Biochemist: The surface this antibody Fv covers belongs to a dehydrogenase from Pseudomonadaceae. What is it like?

The target sequence: MLITSMEQAQSLLHQMRALLVAVTEAEQIPQESHQYFLERFDELLQDPSERHSGQEIVGQMFMRYPQIAHLIPRELLWFFGGDCLHFMPDAEIERFQNLEDQSIRCGIKRMK

The starting design: VH: QVQLQESGAEVMKPGASVKISCKATGYISRNDYMEWVKQRPGHGLEWIGEINPKYGSTYYNEKFKGKATFTADTSSNTAYMQLSSLTSEDSAVYYCARHDRYHDYWGQGTTLTVSS VL: DIELTQSPATLSVTPGDSVSLSCRASQSIFIVLHWYQQKSHESPRLLIKYASRLESGIPSRFSGSGSGTDFTLSINSVETEDFGMYFCQQVLSLPYTFGGGTKLEIK

Computed backbone of the complex, before any changes:
Amino acid sequence: MLITSMEQAQSLLHQMRALLVAVTEAEQIPQESHQYFLERFDELLQDPSERHSGQEIVGQMFMRYPQIAHLIPRELLWFFGGDCLHFMPDAEIERFQNLEDQSIRCGIKRMK
Amino acid sequence: QVQLQESGAEVMKPGASVKISCKATGYISRNDYMEWVKQRPGHGLEWIGEINPKYGSTYYNEKFKGKATFTADTSSNTAYMQLSSLTSEDSAVYYCARHDRYHDYWGQGTTLTVSS
Amino acid sequence: DIELTQSPATLSVTPGDSVSLSCRASQSIFIVLHWYQQKSHESPRLLIKYASRLESGIPSRFSGSGSGTDFTLSINSVETEDFGMYFCQQVLSLPYTFGGGTKLEIK
């Protein structure tokens, strides 16, 4: 639900990367055409705390591959924040805000 | 043209540890992940986890956290999996594998027998 | 974890028959599913990647289809070298998981 650790962030980013590769396979796009984008993504996977990089990369995925946008984990949009919130309807923003508020009140583990 | 060569079969006692190696030879295109898979008769295939040899980052199946530990040595193009506190349930064939968009490579398998 | 359910567990056929093997995912995995063949005492061999893309060197009698949760591997006119185990694998969500397998055996 909420991302509270680097391991959770990395797991969901790994899933996003799999979607990126799959859509380029489905469209039969040569890997060379996306190599720079994939390299940027792999760097983010190693350090998800780079929130500006995450905001940029996720935005590019939504713009370039709208056919998989509905499969991109919403937890990552909330985690990166910033411009990523533009891809979330207000109801989703409220849902994640409520989850975060409940997590703080219940003393659930926080992201370091 | 890449080949994955695993270390040889092992016979171990319960409680011991073992380290299985997987060496990549031939033309090496950069592969971001080396994966490890367990196969027992009657239990099918289980994904243990993976390691990115360039960055050293690992992802483990929760079932194998505390059992398996991955490392890699990029200078020798070799990945390792250590299995600790061996039991008879660890007796299996273990594969290393690597996938990229264009190629799929599997090691020949390492048979581990843990005597009860 | 995403469960993959393969059916049937065993298919007994005569060479020349055409067959279909099913793999069903417990939740949508888009097209992020691979099919493997494994013969006795051998490593798995990739047949189909991303639900429908035939791997280089695999005979054209093999094909794959499906998206979302329901996937099919088809073998058109089974040959004697095709007998063995067939596994599907999802590689969308960690941990990656395999189906339980379908054994293709001679009738």
């Amino acid at each position: 639900m909420l991302i509270t650790s680097m391991e959770q962030a990395q797991s969901l980013l790994h899933q996003m990367r799999a979607l990126l590769v799959a859509v380029t396979e489905a469209e039969q796009i040569p890997q060379e055409s996306h190599q720079y984008f994939l390299e940027r993504f792999d760097e983010l996977l190693q350090d998800p705390s780079e929130r500006h990089s995450g905001q940029e990369i996720v935005g590019q995925m939504f713009m370039r591959y709208p056919q998989i946008a509905h499969l991109i984990p919403r937890e990552l949009l909330w985690f990166f924040g910033g411009d990523c919130l533009h891809f979330m309807p207000d109801a989703e923003i409220e849902r994640f805000q409520n989850l975060e508020d409940q997590s703080i009140r219940c003393g659930i583990k926080r992201m370091k | 043209q890449v080949q994955l060569q695993e270390s040889g079969a092992e016979v171990m006692k319960p409680g011991a540890s073992v380290k299985i190696s997987c060496k990549a030879t031939g033309y090496i295109s950069r592969n971001d992940y080396m994966e490890w898979v367990k196969q027992r008769p009657g239990h099918g295939l289980e994904w243990i986890g993976e390691i990115n040899p360039k960055y050293g980052s690992t992802y483990y199946n929760e079932k194998f956290k505390g059992k398996a530990t991955f490392t890699a040595d990029t200078s020798s193009n070799t990945a390792y999996m250590q299995l600790s506190s061996l039991t008879s349930e660890d007796s299996a064939v273990y594969y290393c594998a690597r996938h990229d968009r264009y190629h799929d490579y599997w090691g020949q398998g390492t048979t581990l027998t843990v005597s009860s | 974890d995403i469960e993959l359910t393969q059916s049937p567990a065993t298919l007994s056929v005569t060479p020349g028959d055409s067959v279909s093997l099913s793999c069903r995912a417990s939740q949508s995995i888009f097209i992020v599913l691979h099919w493997y063949q494994q013969k006795s005492h051998e490593s798995p061999r990739l047949l189909i990647k991303y639900a429908s893309r035939l791997e280089s060197g695999i005979p054209s009698r093999f094909s794959g289809s499906g998206s979302g949760t329901d996937f099919t591997l088809s073998i058109n006119s089974v040959e004697t070298e095709d007998f063995g185990m067939y596994f599907c694998q999802q590689v969308l969500s960690l941990p990656y998981t395999f189906g339980g397998g379908t054994k293709l055996e001679i009738k």

Structural biologist: It is mostly helical. The light chain covers a hydrophobic patch around Leu19 and Ala22, the heavy chain reaches toward Gln31 and Gln46, and both meet at His14 and Glu25. Binder residues are marked heavy or light, unmarked ones are the target's, and numbering is sequential along each chain. Every structure and outcome here is computed, not measured.

Biochemist: What is your verdict on leucine in place of heavy Asn52, with phenylalanine in place of light Tyr96?

Structural biologist: Favourable; predicted binding goes up, and this becomes the running best. In CDR-H2, heavy Leu52 lies against Asp42, where asparagine had no lasting contact. In CDR-L3, light Phe96 gives up the hydrogen bond to His14 but keeps its ring there. Heavy Tyr33 leaves His14, and light Tyr50 leaves Val21. The new packing may outweigh those losses, though neither edit is tested alone.

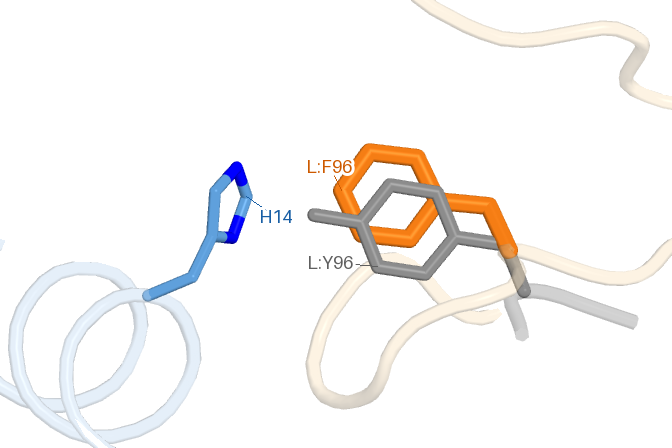
Phenylalanine in place of light Tyr96 beside His14, with the old side chain gray, the new one orange and target residues blue. The close-ups each come from a single predicted structure, whose polar contacts are dashed; only those that persist from model to model count as bonds in the text.

Biochemist: Suppose I skip threonine in place of both light Ser93 and light Leu94. Would I miss a better binder?

Structural biologist: No, predicted binding declines sharply. Light Thr93 turns a glancing contact with Gln15 into a hydrogen bond, but light Thr94 only brushes Ser11, whereas leucine rested on His14. Losing that hydrophobic cover may cost more than an exposed hydrogen bond returns.

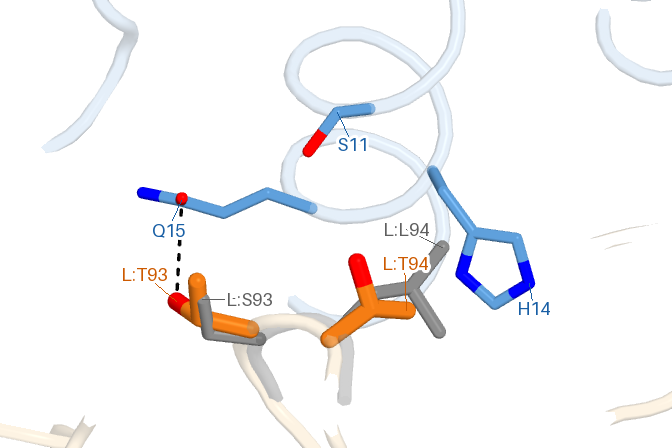
Threonine in place of light Ser93 and light Leu94, with Ser11, His14 and Gln15.

Biochemist: Does asparagine in place of light Ser93, with proline in place of light Leu94, leave affinity intact?

Structural biologist: No, predicted affinity drops steeply. Light Asn93 grazes Gln15 as serine did, and light Pro94 still sits against His14, so the contacts don't explain it. Proline may constrain the loop awkwardly.

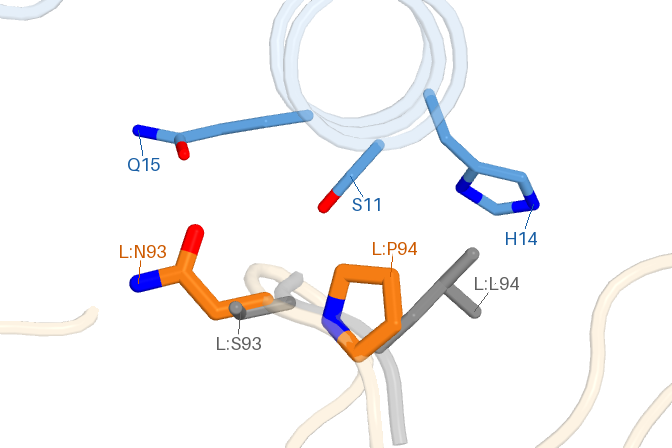
Asparagine in place of light Ser93 and proline in place of light Leu94, with Ser11, His14 and Gln15.

Biochemist: Does serine in place of light Val91, with aspartate in place of light Leu92, undermine the running best?

Structural biologist: Yes, severely, in the prediction, which finds no reliable placement for the binder. Light Val91 only skimmed Ala18, but light Leu92 lay against Gln15 and Leu19. A carboxylate there would be costly to strip of water, so I suspect the aspartate.

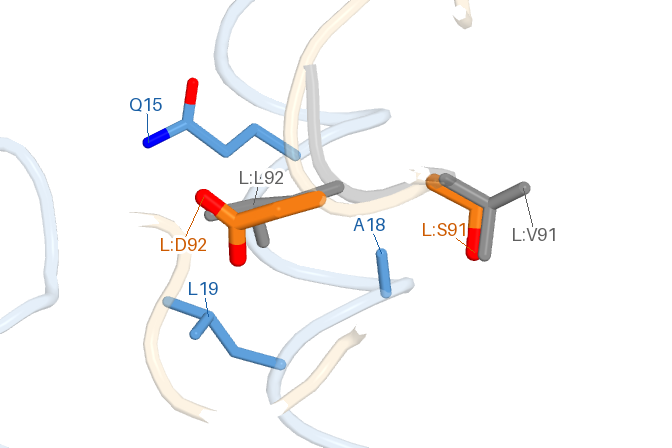
Serine in place of light Val91 and aspartate in place of light Leu92, laid onto the earlier pose beside Gln15, Ala18 and Leu19.

Biochemist: With threonine in place of heavy Asn31 and serine in place of light Val91, is the binder stronger or weaker?

Structural biologist: Stronger, as modelled, and both edits join the running best. In CDR-H1, heavy Thr31 hydrogen-bonds to Gln35, where asparagine bonded to Glu39. Light Ser91 skims Ala18 as valine did. That exchange doesn't clearly explain the gain, but serine is evidently tolerated, which points again to aspartate in the previous trial.

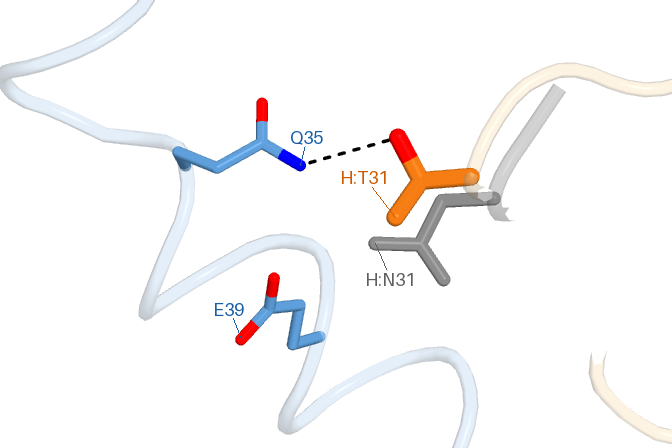
Threonine in place of heavy Asn31, with Gln35 and Glu39.

Biochemist: Does arginine in place of heavy Tyr55, with serine in place of light Leu92, do anything to binding?

Structural biologist: Yes, it greatly weakens predicted binding, leaving no trustworthy pose. Heavy Tyr55 rested on Asp42 and Gln46, and light Leu92 on Gln15 and Leu19. Arginine might seem suited to an acidic neighbourhood, but two packing side chains go at once, and I can't divide the blame.

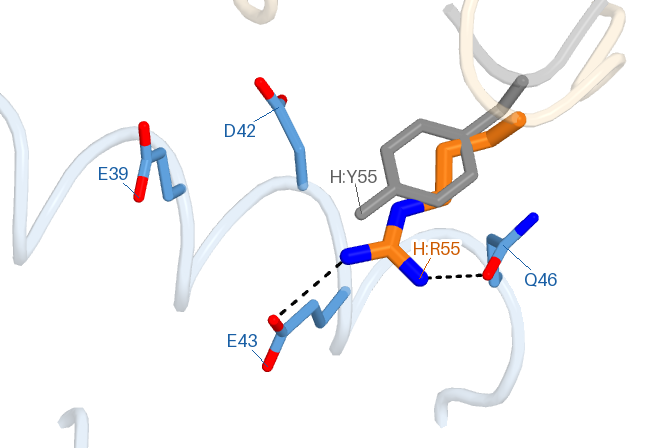
Arginine in place of heavy Tyr55, with Glu39, Asp42, Glu43 and Gln46.

Biochemist: How would you judge arginine in place of heavy Tyr33, with methionine in place of light Tyr50?

Structural biologist: Neutral; predicted binding is flat, so the running best stays. Heavy Arg33 replaces a hydrogen bond to Asp42 with a salt bridge, but approaches the like charge of Arg17. In CDR-L2, flexible light Met50 keeps Ala22 and Glu25 and adds Val21. Heavy Thr31 gains packing on Leu38 and Glu39, while heavy Glu50 and heavy Tyr59 let go of His14. Gains and losses may cancel.

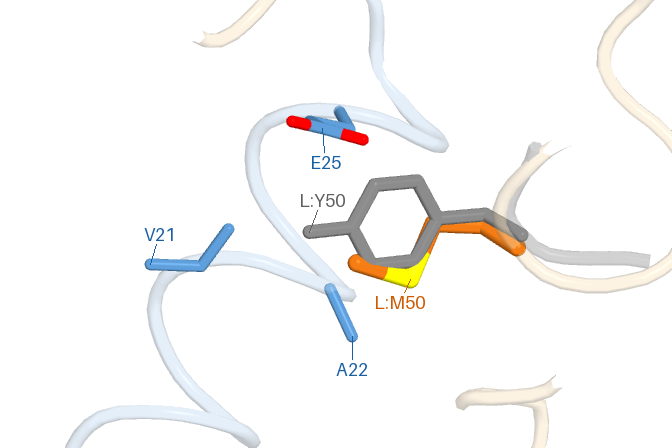
Methionine in place of light Tyr50, with Val21, Ala22 and Glu25.

Biochemist: Would passing over asparagine in place of heavy Arg101, with isoleucine in place of light Leu92, cost me a better binder?

Structural biologist: No, it is predicted to bind about the same, and isn't kept. In CDR-H3, heavy Arg101 made a salt bridge with Glu25 and hydrogen bonds to the backbone of Thr24 and Ile29. Asparagine instead lies against Gln31 and bonds to His34. Heavy Ser29 gains bonds to Gln31 and Gln35, and heavy Thr31 reaches Leu38, perhaps compensating. Light Ile92, as hydrophobic and bulky as leucine, keeps Gln15 and Leu19.

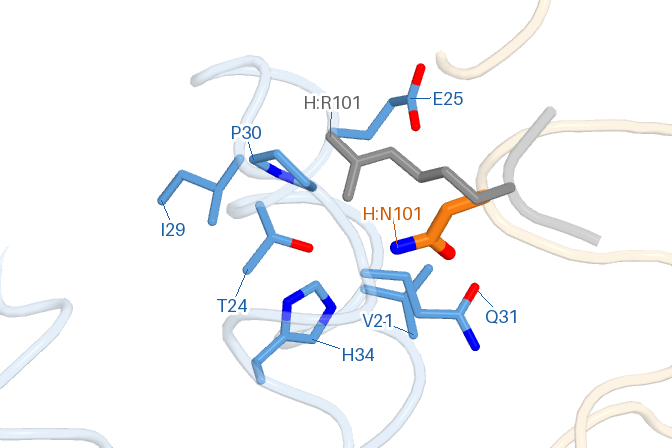
Asparagine in place of heavy Arg101, with Thr24, Glu25, Ile29, Gln31 and His34.

Biochemist: Does affinity survive aspartate in place of heavy Tyr55, plus asparagine in place of both heavy Ser57 and heavy Tyr102?

Structural biologist: Yes, predicted affinity is about unchanged, and the running best stands. Heavy Asp55 still meets Gln46, adding a bond through its own backbone, but brings negative charge near Asp42. Heavy Asn57 bonds to Gln46 and the backbone of Asp42, where serine only grazed Gln46. Heavy Asn102 brushes Glu25 instead of Gln31. The new bonds may offset the repulsion and the lost ring at heavy 55.

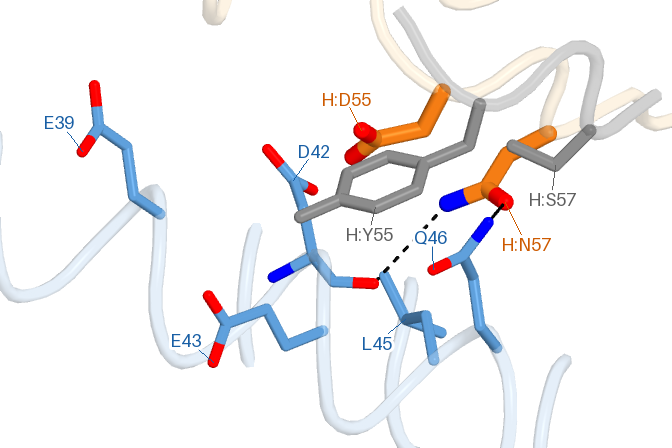
Aspartate in place of heavy Tyr55 and asparagine in place of heavy Ser57, with Asp42 and Gln46.

Biochemist: Does phenylalanine in place of heavy Tyr102, with valine in place of light Leu92, undercut the running best?

Structural biologist: Yes, predicted binding is worse, so neither is kept. Heavy Phe102 brushes Gln31 just as tyrosine did. Light Val92 holds Leu19 but loses Gln15, suggesting it is too short to span both.

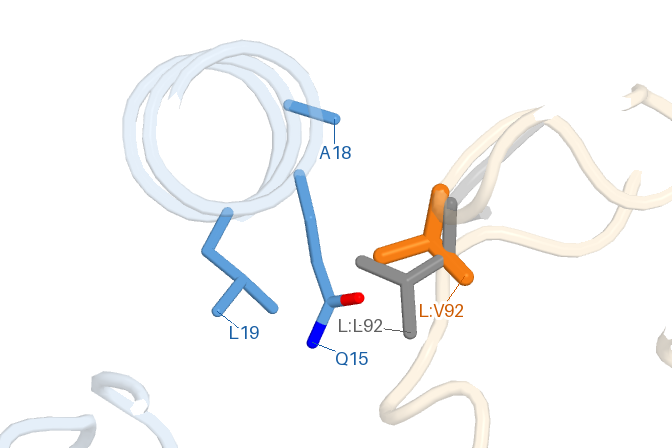
Valine in place of light Leu92, with Gln15, Ala18 and Leu19.

Biochemist: Stronger or weaker with proline in place of heavy Ser57 and threonine in place of light Ser93?

Structural biologist: Weaker, by prediction. Light Thr93 again bonds to Gln15, but heavy Pro57 loses serine's faint touch on Gln46, and both heavy Tyr33 and heavy Tyr55 come away from Asp42. Proline may distort CDR-H2, though the threonine, present in an earlier decline too, isn't cleared.

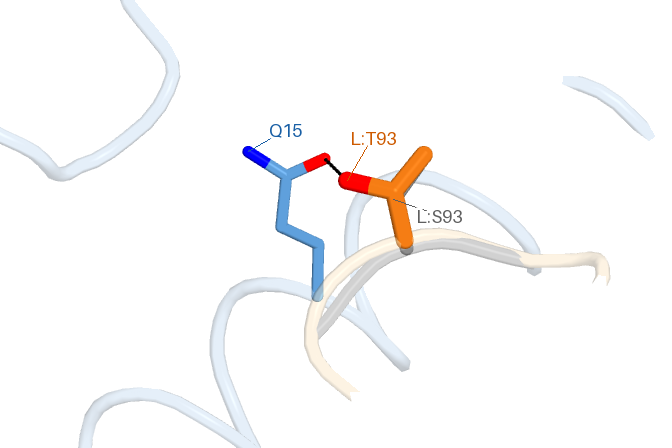
Threonine in place of light Ser93, beside Gln15.

Biochemist: Take arginine in place of heavy Tyr33, asparagine in place of heavy Asp100 and serine in place of heavy Arg101. Any effect?

Structural biologist: Yes, predicted binding strengthens, making this the running best. Heavy Arg33 again forms a salt bridge with Asp42, and now packs against Arg17 despite their like charges. Heavy Asn100 grazes Gln31, where aspartate had no stable partner. Heavy Ser101 gives up all the arginine's contacts, while heavy Ser29 bonds to Gln35 and heavy Thr31 settles on Leu38 and Glu39. The grip seems to shift toward CDR-H1, but no single edit can take the credit.

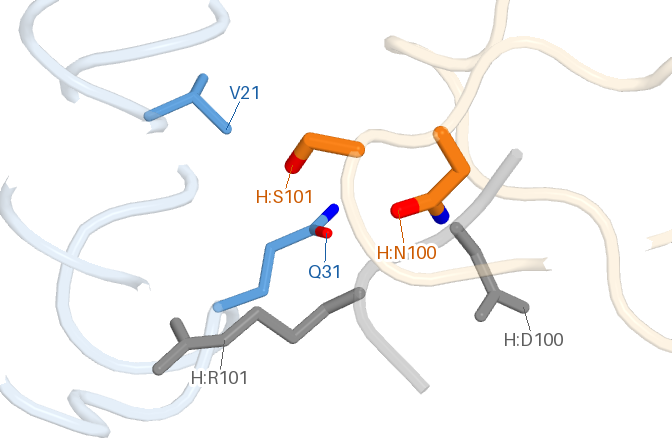
Asparagine in place of heavy Asp100 and serine in place of heavy Arg101, with the old binder laid onto the new pose beside Val21 and Gln31.

Biochemist: Your verdict on isoleucine in place of both heavy Tyr59 and light Arg53, with histidine in place of heavy Asn100?

Structural biologist: Neutral; computed binding is level, and nothing is carried forward. Heavy Ile59 keeps His14 but loses Gln10. Heavy His100 finds no lasting partner, and heavy Tyr102 leaves Gln31. Light Ile53 simply rests on Glu25, giving up arginine's salt bridge and backbone bond there and its contact with Gln28. Perhaps water competes for these contacts, making them worth little.

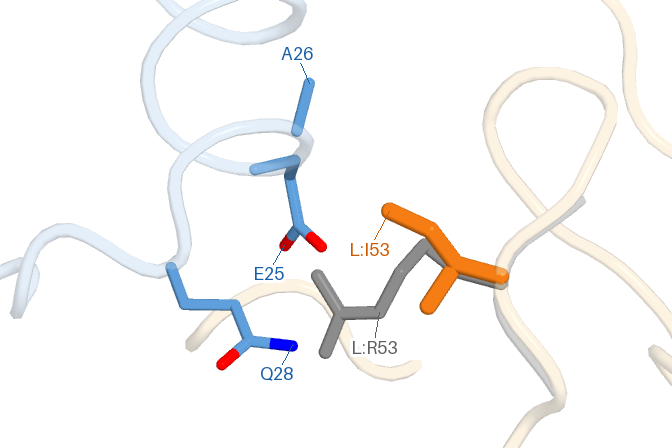
Isoleucine in place of light Arg53, with Glu25, Ala26 and Gln28.

Biochemist: Would I miss a better binder by omitting serine in place of heavy Glu50, arginine in place of heavy Ser101 and tyrosine in place of light Leu92?

Structural biologist: No, predicted binding falls a long way. Heavy Ser50 loses glutamate's hydrogen bond to His14, although the backbone of light Ser91 gains one. Heavy Arg101 goes from no contact to bonding with Gln31, while CDR-H1 loses contacts with Gln35, Leu38 and Glu39. Light Tyr92 still covers Gln15 and Leu19, but its bulk may shift the fit. The causes can't be separated.

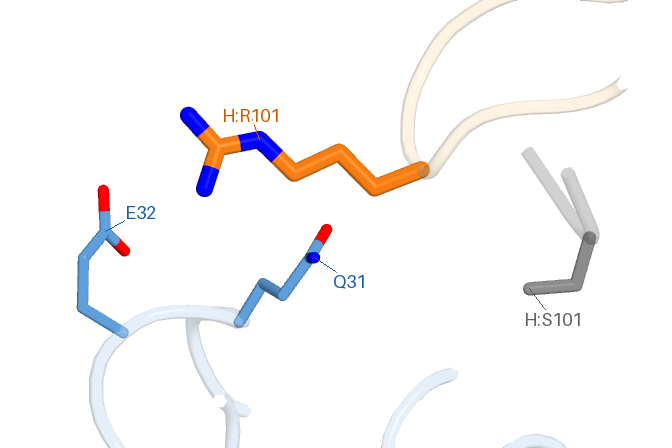
Arginine in place of heavy Ser101, with the old binder laid onto the new pose beside Gln31 and Glu32.

Biochemist: Is affinity preserved with threonine in place of heavy Arg30, aspartate in place of light Leu92 and arginine in place of light Leu94?

Structural biologist: No, predicted affinity drops heavily, and the binder sits differently. Heavy Thr30 loses the salt bridge with Glu39. Light Asp92 leaves Gln15 and Leu19 to pair with Arg64, and light Arg94 leaves His14 for Ile29. Charges replacing both leucines probably make the original seat unfavourable.

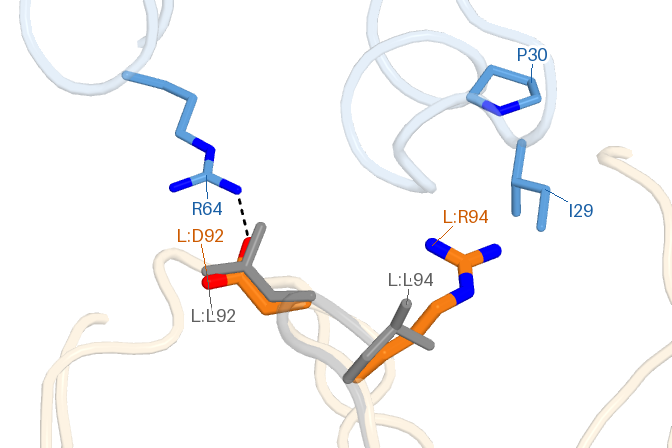
Aspartate in place of light Leu92 and arginine in place of light Leu94, with the old binder laid onto the new pose beside Ile29, Pro30 and Arg64.

Biochemist: Which design is best overall?

Structural biologist: The one carrying heavy Thr31, Arg33, Leu52, Asn100 and Ser101, with light Ser91 and Phe96. It is predicted to bind far better than the start, with a confidently modelled interface.

Its sequence: VH: QVQLQESGAEVMKPGASVKISCKATGYISRTDRMEWVKQRPGHGLEWIGEILPKYGSTYYNEKFKGKATFTADTSSNTAYMQLSSLTSEDSAVYYCARHNSYHDYWGQGTTLTVSS VL: DIELTQSPATLSVTPGDSVSLSCRASQSIFIVLHWYQQKSHESPRLLIKYASRLESGIPSRFSGSGSGTDFTLSINSVETEDFGMYFCQQSLSLPFTFGGGTKLEIK

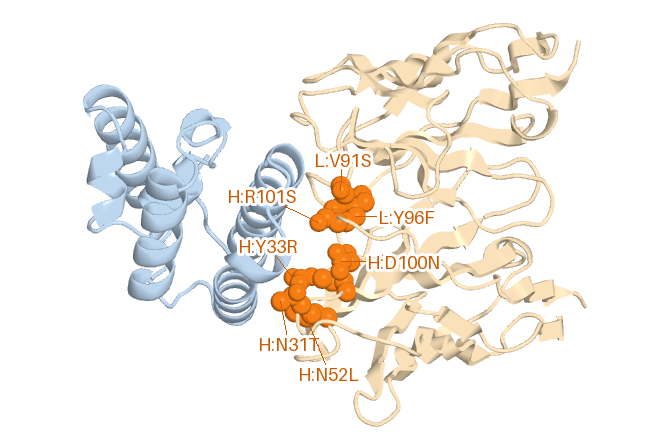
The whole final complex, with the target pale blue, the binder pale orange and side chains that differ from the start as orange spheres.

Biochemist: So what does this target want from a binder?

Structural biologist: Since the edits came in groups, these are inferences. The predictions favor leucine or isoleucine at light 92 across Gln15 and Leu19, with light Phe30 also covering the hydrophobic patch. Around His14 they favor nonpolar light Leu94 and light Phe96, plus a hydrogen bond from heavy Glu50.

Along the stretch from Gln35 to Gln46, they favor positive heavy Arg30 and heavy Arg33 opposite Glu39 and Asp42, small polar heavy Ser29 and heavy Thr31, and packing from heavy Leu52 and heavy Tyr55. Salt bridges to Glu25 from heavy 101 or light 53 appear individually dispensable.

They disfavor designs with charged, shorter or aromatic side chains at light 92, polar ones at light 94, or proline at light 94 or heavy 57.